Fitting a nanobody to a bacterial stress responsive protein

The site on this bacterial stress responsive protein combines a helical surface with a neighboring strand, and much of it is polar or charged. Such groups are comfortable in water, so a binder has to compensate for any water it strips from them.

The target sequence is: MLKHIVLWKIKNEFQGVPKYQLIQEFKEKLERLPELISDIIHLQVFVNFEGEGEQFCDICLFSIHADRDSLKRYDAHPEHQKVLSFAKNIVTERRVVDALS

The starting nanobody (VHH) is: QVQLQESGGGLVQAGGSLRLSCAASGSGFSRYFMDWDRQAPGKQRELVATITSNGVTTYADSVKGRFTISRDNAKNTVYLQMNSLKPEDTAVYYCNAAIFGRSGKFEDYWGQGTQVTVSS

The two are predicted to dock like this:
Amino acid sequence: MLKHIVLWKIKNEFQGVPKYQLIQEFKEKLERLPELISDIIHLQVFVNFEGEGEQFCDICLFSIHADRDSLKRYDAHPEHQKVLSFAKNIVTERRVVDALS
Amino acid sequence: QVQLQESGGGLVQAGGSLRLSCAASGSGFSRYFMDWDRQAPGKQRELVATITSNGVTTYADSVKGRFTISRDNAKNTVYLQMNSLKPEDTAVYYCNAAIFGRSGKFEDYWGQGTQVTVSS
Repeated sequence: MLKHIVLWKIKNEFQGVPKYQLIQEFKEKLERLPELISDIIHLQVFVNFEGEGEQFCDICLFSIHADRDSLKRYDAHPEHQKVLSFAKNIVTERRVVDALS
Repeated sequence: QVQLQESGGGLVQAGGSLRLSCAASGSGFSRYFMDWDRQAPGKQRELVATITSNGVTTYADSVKGRFTISRDNAKNTVYLQMNSLKPEDTAVYYCNAAIFGRSGKFEDYWGQGTQVTVSS
């Protein structure tokens, strides 16, 4: 099984939409992906509770895929690409860990 | 790093068509998200169209059905085909290339812009 972990920092505002609302919209878009993409075994989204400063990220994705090829199909999937287009407008930083278990 | 050069702007009558090009130099073009943005006088810059590295496109509601973004990775070029142009499409059009850099920080690059003027 491949564990995919992504952490993001989100802009304070985009086109008049404040950060907390951007985070909720991003979370909702991510959480719909398991209904649309069969290569997702598990997907969970976490939102940072209270931390501020450089060390904290705002939102985290944890997903599980069968293997490396399954993750590649997930990455290339049109529904995932639509979420990436949204994320591009609101994300300032992205960090990734991919782990085999 | 990528450098961007727009071309194809000009004066056109309402109902007409223009095709904008954005030539990229530098490495890694195929991995970039490519955008066209525009800024009309006295207005904020607005996103017009986006194409992902895999060719997935999105459009602002104001241009859907009239504008088409495309990319040619072999030529390191992104295009904006603009049909059925209206006076309200008058703006400076900017090309943008975006990627997450090695530091995990978002990096983007802009062209100088090309003027599109639509006369009534």

Structures and outcomes alike are computed rather than measured, and each change in binding reflects how a structure prediction model rates that variant's interface. Residues are numbered sequentially along each chain, without an antibody numbering scheme. At each step a script makes one or more swaps in the current lead, the best nanobody so far.

Step 1 is F33Q in CDR1. The starting design has no reliable placement on the target, so Phe33 has no contacts to assign. The variant underperforms in silico and is dropped. It cannot be placed reliably either, so contacts cannot explain the difference.

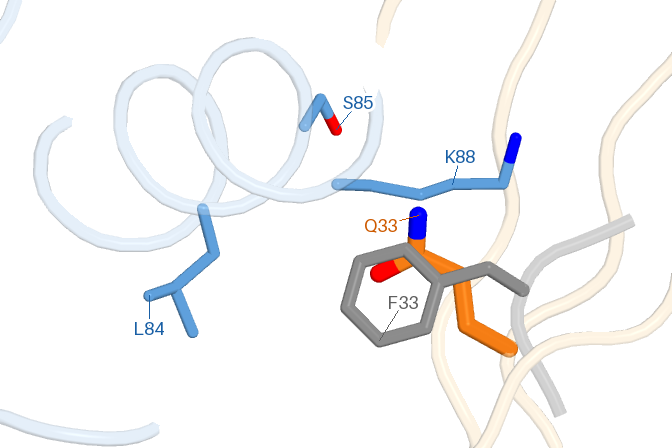
F33Q near target Leu84, Ser85 and Lys88, with the old side chain in gray, the new one in orange and target residues in blue. Here and below, any dashes link polar atoms that lie close in one sampled model; some don't hold up in repeat predictions, and the text doesn't count them.

Step 2, T58V, replaces a hydroxyl with a methyl in CDR2, again with no dependable contacts beforehand. Predicted affinity is higher, and this becomes the current lead. The nanobody now takes a defined position, with Val58 against target Lys82. Valine may suit the hydrocarbon stretch of that lysine better than threonine does.

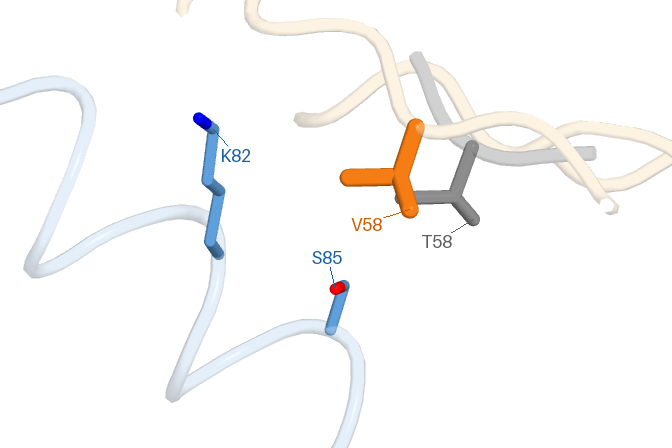
T58V beside target Lys82 and Ser85.

Step 3 is T52I in CDR2, where Thr52 lies against target Gln81 and hydrogen bonds to it. The calculation strongly disfavors the swap, so threonine stays. The model no longer settles on a binding mode, plausibly because isoleucine adds bulk and offers the glutamine's amide no hydrogen bond.

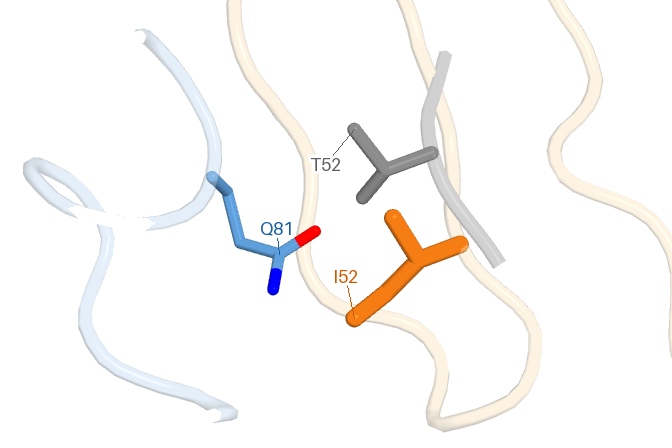
T52I next to target Gln81.

Step 4 makes F106L in CDR3. Phe106 rests against target Lys88 and Thr92 and shares a main-chain hydrogen bond with Thr92. The variant outperforms the current lead in silico and replaces it. Leu106 keeps the hydrogen bond but loses the packing, so the ring seems dispensable, though the contacts leave the gain unexplained.

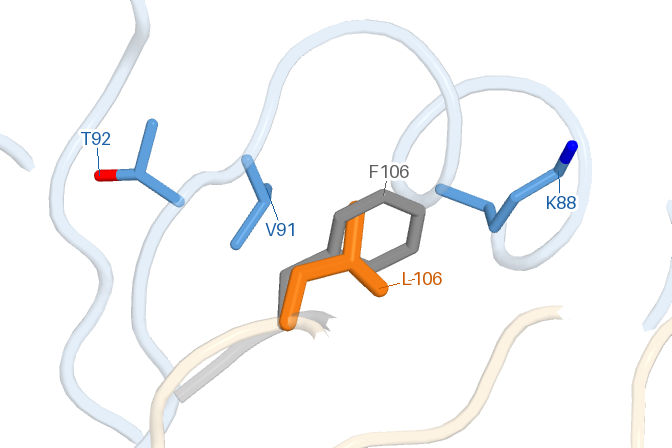
F106L with target Lys88, Val91 and Thr92.

Step 5 is S103N, at a CDR3 serine linked to target Arg95 by a backbone hydrogen bond. Predicted affinity is essentially unchanged, and the swap is not taken up. Asn103 makes the same bond, which probably depends little on which of these side chains is present.

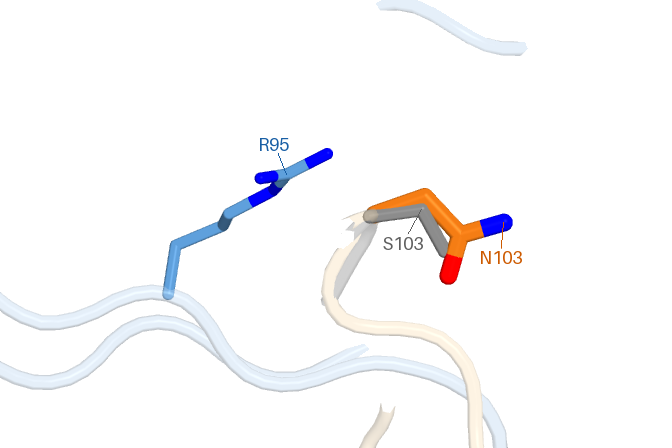
S103N beside target Arg95.

Step 6 is T50N in CDR2, where Thr50 only grazes target Ser85. The calculation has no real preference, and the current lead stands. Asn50 does hydrogen bond to Ser85, but that bond may merely repay the cost of taking both groups out of water.

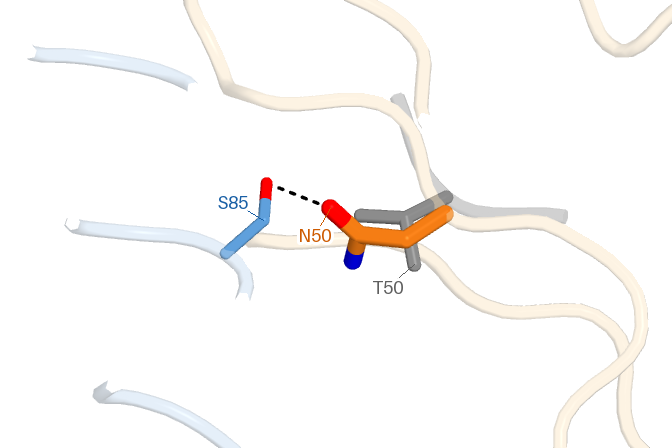
T50N near target Ser85.

Step 7 combines T52N/N54H in CDR2. Both original residues lean on target Gln81, with Thr52 supplying a hydrogen bond. The pair underperforms in silico and is discarded. Asn52 preserves both kinds of contact with Gln81, while His54 touches target Ala76 instead. A looser fit around Gln81 could be responsible, but the two swaps cannot be separated.

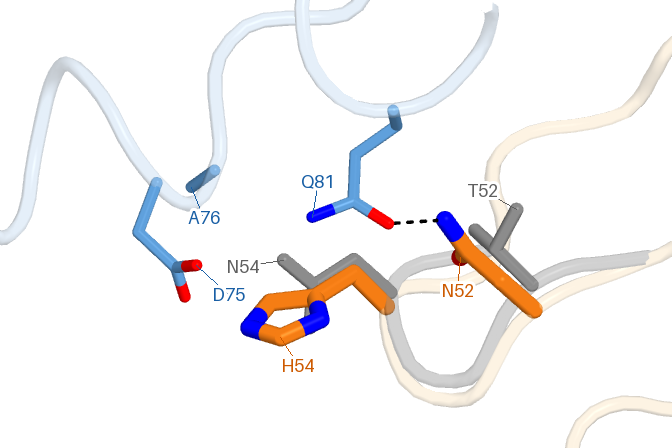
T52N/N54H with target Asp75, Ala76 and Gln81.

Step 8, F100Y, adds a hydroxyl to a CDR3 ring that lies against target Val91, Glu93 and Arg94. The swap is favored by the calculation and carried forward. Tyr100 keeps Val91 and Arg94 but leaves Glu93, and binder Leu106 now reaches target Lys88. A more polar ring may suit these charged surroundings and let the loop resettle, although no new hydrogen bond appears.

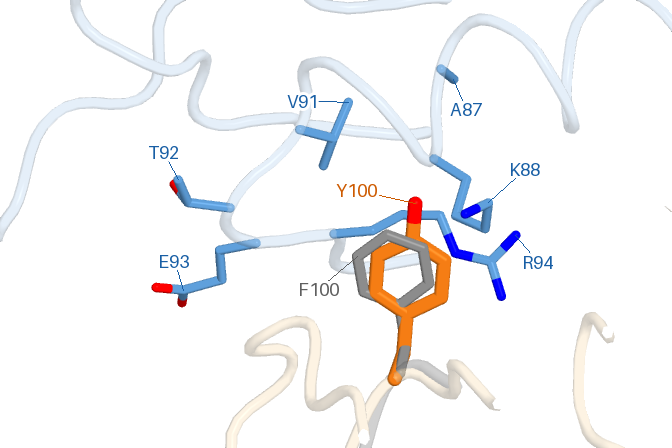
F100Y among target Ala87, Lys88, Val91, Thr92, Glu93 and Arg94.

Step 9 is D35P/N54S/V56T. Asp35 in CDR1 forms a salt bridge with target Lys88, while in CDR2 Asn54 touches target Gln81 and Val56 touches Pro78 and Gln81. Predicted affinity is much lower, and none of the swaps is kept. The variant has no trustworthy placement. Losing the charge pair, constraining the backbone with proline and making position 56 polar could each contribute.

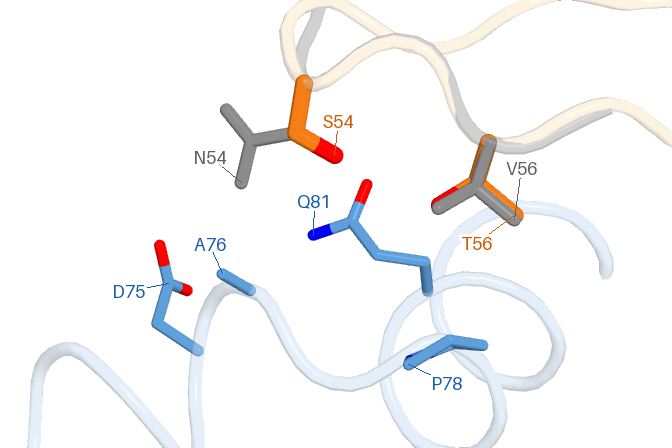
V56T and N54S, with the variant overlaid on the earlier design's pose, near target Asp75, Ala76, Pro78 and Gln81.

Step 10 changes every CDR with F33I/V58I/A98D. Phe33 sits against target Leu84 and Lys88, Val58 by now only brushes Lys82 and Ser85, and Ala98 touches Lys88. This variant underperforms badly in silico and is set aside. Its position on the target is uncertain. Removing the ring or crowding a second carboxylate near binder Asp35 might disturb the fit around Lys88, but no single swap can be blamed.

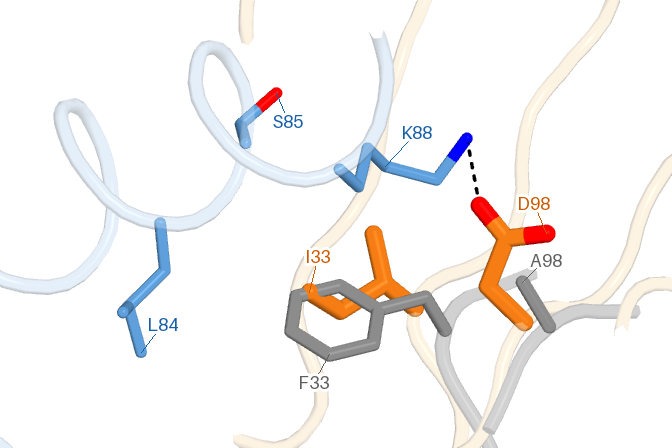
F33I and A98D with target Leu84, Ser85 and Lys88.

Step 11 is G104N in CDR3, where the main chain of Gly104 hydrogen bonds to that of target Arg94. It is heavily disfavored by the calculation, and glycine remains. Asn104 keeps the bond and touches target Arg95, and binder Arg45 gains a backbone hydrogen bond to target Gln15, but binder Ser103 loses its bond to Arg95. A side chain here may shift the loop along the target strand.

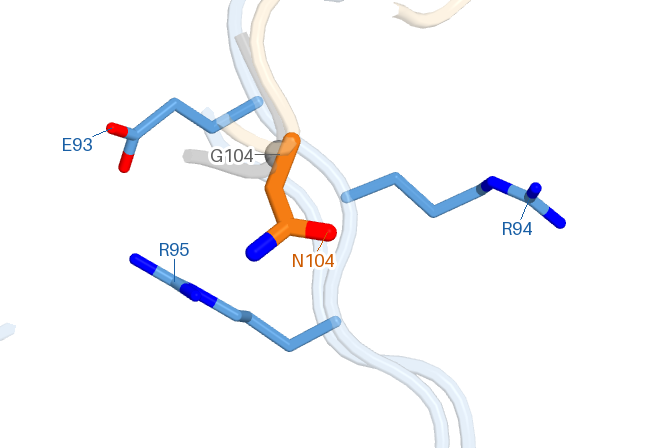
G104N alongside target Glu93, Arg94 and Arg95.

Step 12 tries G104E at the same glycine, still paired with target Arg94. Predicted affinity is lower than for the current lead, which stays. Glu104 makes only glancing contact with Arg94 and Arg95. Binder Tyr100 picks up target Lys88 and binder Gly101 gains a backbone bond to Arg94, but binder Lys105 leaves target Glu93 and Leu106 loses its main-chain bond to target Thr92. Again, the added side chain seems to disturb the pairing.

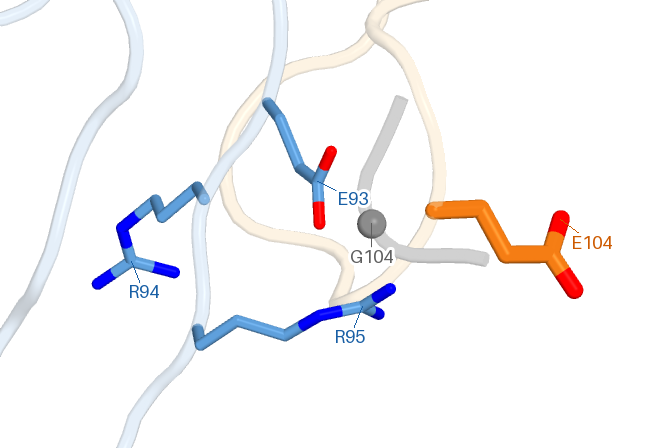
G104E with target Glu93, Arg94 and Arg95.

Step 13, T50S, removes a methyl from the threonine that skims target Ser85. The calculation favors it, and it joins the current lead. Ser50 has only marginal contact with target Ser85 and Lys88. The smaller residue may ease crowding, but the contacts give no clear reason.

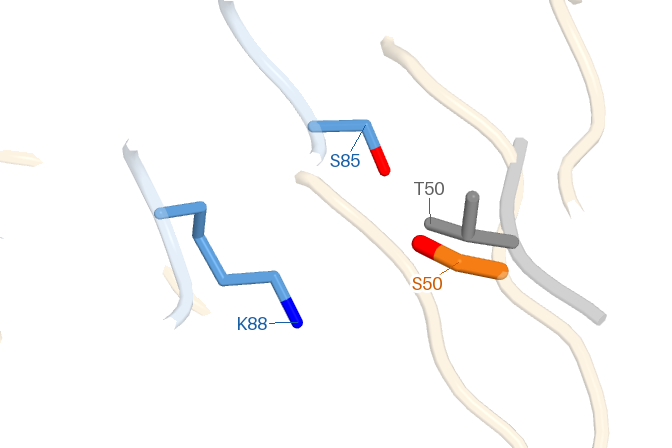
T50S near target Ser85 and Lys88.

Step 14 is D35S/S103A/G104P. The original residues provide, respectively, the salt bridge to target Lys88 and backbone hydrogen bonds to Arg95 and Arg94. The variant falls far behind in silico and is rejected. No dependable complex emerges. Serine lacks the charge and proline lacks a backbone NH, so either could matter, though their effects are not isolated here.

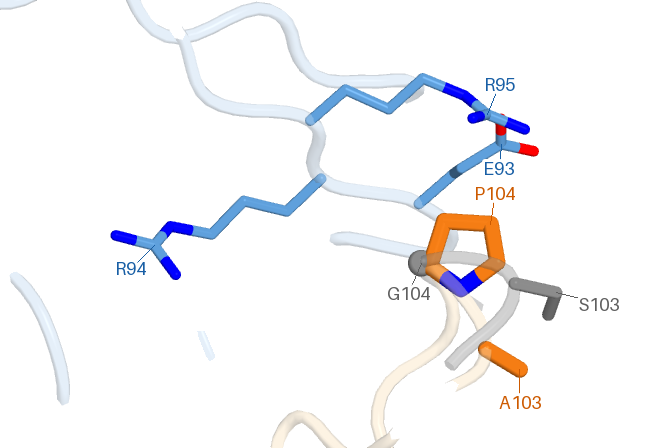
G104P and S103A beside target Glu93, Arg94 and Arg95.

Step 15, G104D, puts an aspartate in place of the glycine bonded to target Arg94. Predicted affinity drops sharply, and the current lead is unchanged. The model cannot place the variant with confidence. Even with target arginines nearby, negative charge apparently cannot make up for losing glycine's small size or backbone freedom.

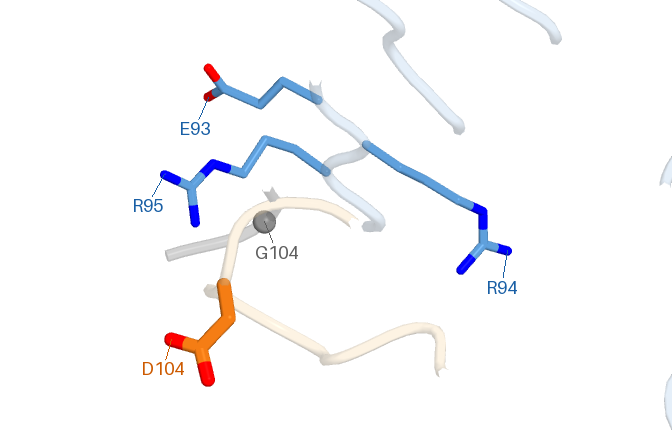
G104D near target Glu93, Arg94 and Arg95.

Step 16 is F33T, replacing the ring that covers target Leu84 and Lys88. The calculation strongly disfavors it, so Phe33 is retained. The binding mode becomes uncertain, probably because threonine cannot match the broad nonpolar face of the ring. The earlier glutamine and isoleucine variants are consistent with that reading.

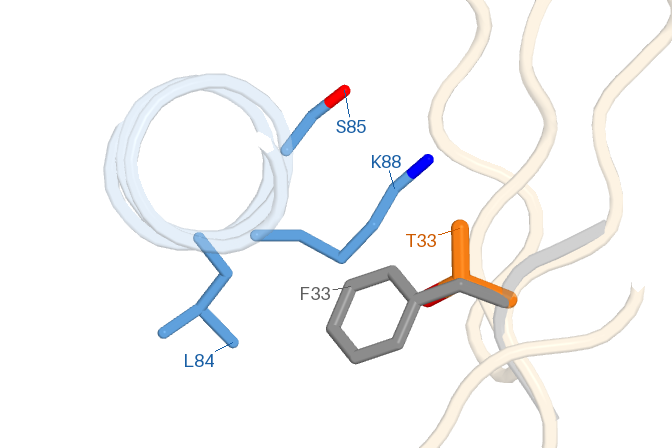
F33T, with the variant superimposed on the earlier design's pose, beside target Leu84, Ser85 and Lys88.

Step 17 is S53P/S103N. Ser53 in CDR2 has no persistent target contact, and Ser103 has its backbone bond to target Arg95. The pair outperforms the current lead in silico, and both swaps are kept. Pro53 also makes no lasting contact, Asn103 keeps the bond, and binder Leu106 now packs against target Thr92. Since S103N alone is neutral in step 5, proline stiffening CDR2 is a tempting explanation, but that comparison uses a different background.

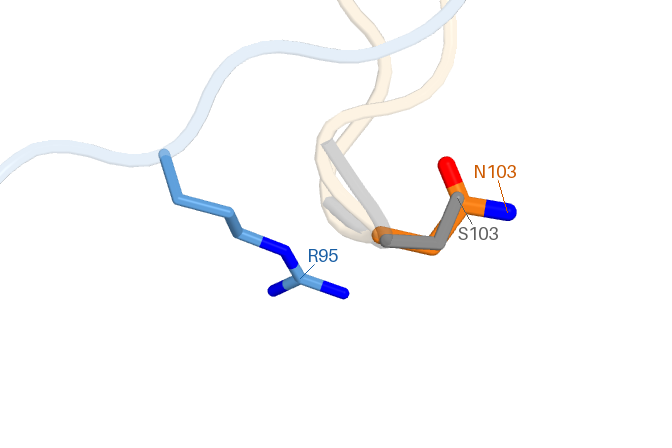
S103N next to target Arg95.

Step 18 is R31K/N54K/N96H. Arg31 in CDR1 has no stable contact, Asn54 rests on target Gln81, and Asn96 at the base of CDR3 just reaches target Lys88. Predicted affinity is higher, and all three are carried forward. Lys54 still meets Gln81, while Lys31 and His96 make no steady contact. Binder Phe33 gains target Ser85, and binder Ala98 loses Lys88. A small repositioning on the helix may be involved, with no one swap earning the credit.

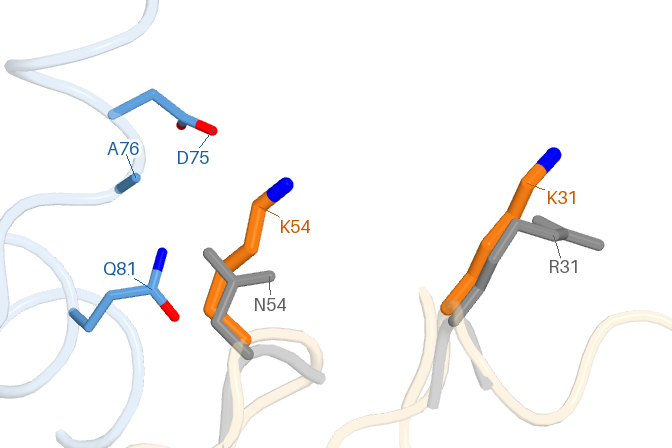
N54K and R31K, shown with target Asp75, Ala76 and Gln81.

Step 19 is D35L, at the aspartate that pairs with target Lys88. It underperforms by a wide margin in silico and is dropped. Leu35 lies against Lys88 and binder Ala98 regains that contact, while Phe33 loses target Ser85. Nonpolar packing appears to be a poor substitute for a countercharge, which also fits the proline and serine variants.

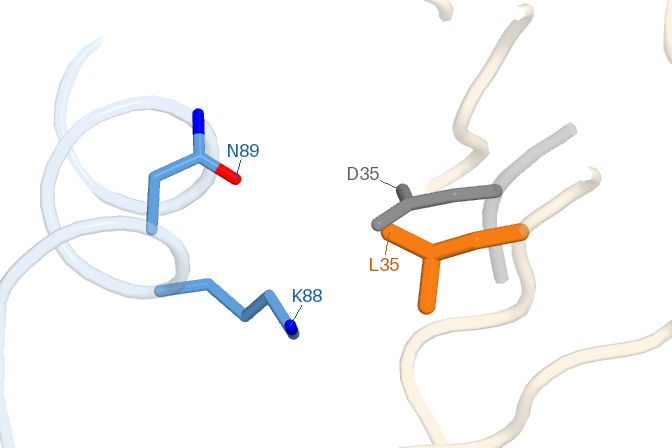
D35L with target Lys88 and Asn89.

The best design overall comes from step 18 and carries R31K/T50S/S53P/N54K/T58V/N96H/F100Y/S103N/F106L. Its predicted affinity is far higher than that of the start, and its interface is modelled with confidence.

Its sequence is: QVQLQESGGGLVQAGGSLRLSCAASGSGFSKYFMDWDRQAPGKQRELVASITPKGVTVYADSVKGRFTISRDNAKNTVYLQMNSLKPEDTAVYYCHAAIYGRNGKLEDYWGQGTQVTVSS

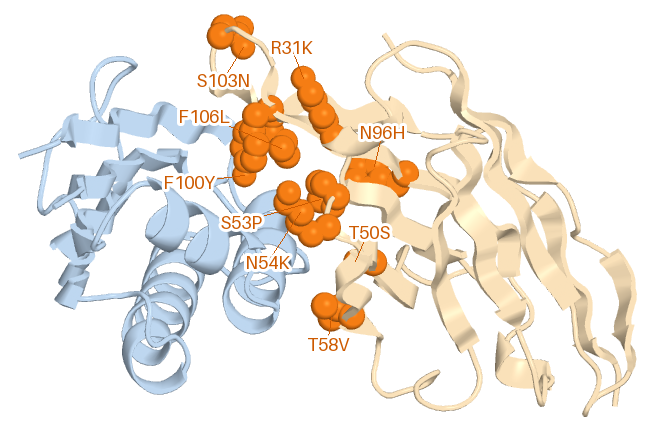
The whole final complex, with the target in pale blue, the binder in pale orange and side chains that differ from the start as orange spheres.

On the target's helical surface, the predictions favor an aspartate at binder position 35 to pair with Lys88 and an aromatic ring at 33 to cover Leu84, Ser85 and Lys88. In CDR2 they favor a small hydrogen-bonding residue, threonine, at 52 for target Gln81. Binder Lys54 and Val56 pack around that glutamine, with Val56 also reaching target Pro78. Serine at 50 and valine at 58 are preferred despite their light contacts.

Along the target strand, the predictions favor a CDR3 held by backbone hydrogen bonds, from binder Asn103 to Arg95, Gly104 to Arg94 and Leu106 to Thr92. Binder Tyr100 adds packing against target Val91 and Arg94, Lys105 against Glu93, and Leu106 against Lys88 and Thr92. The calculations argue against removing the charge at 35, trading away the ring at 33, putting a bulkier nonpolar residue at 52 or replacing the glycine at 104.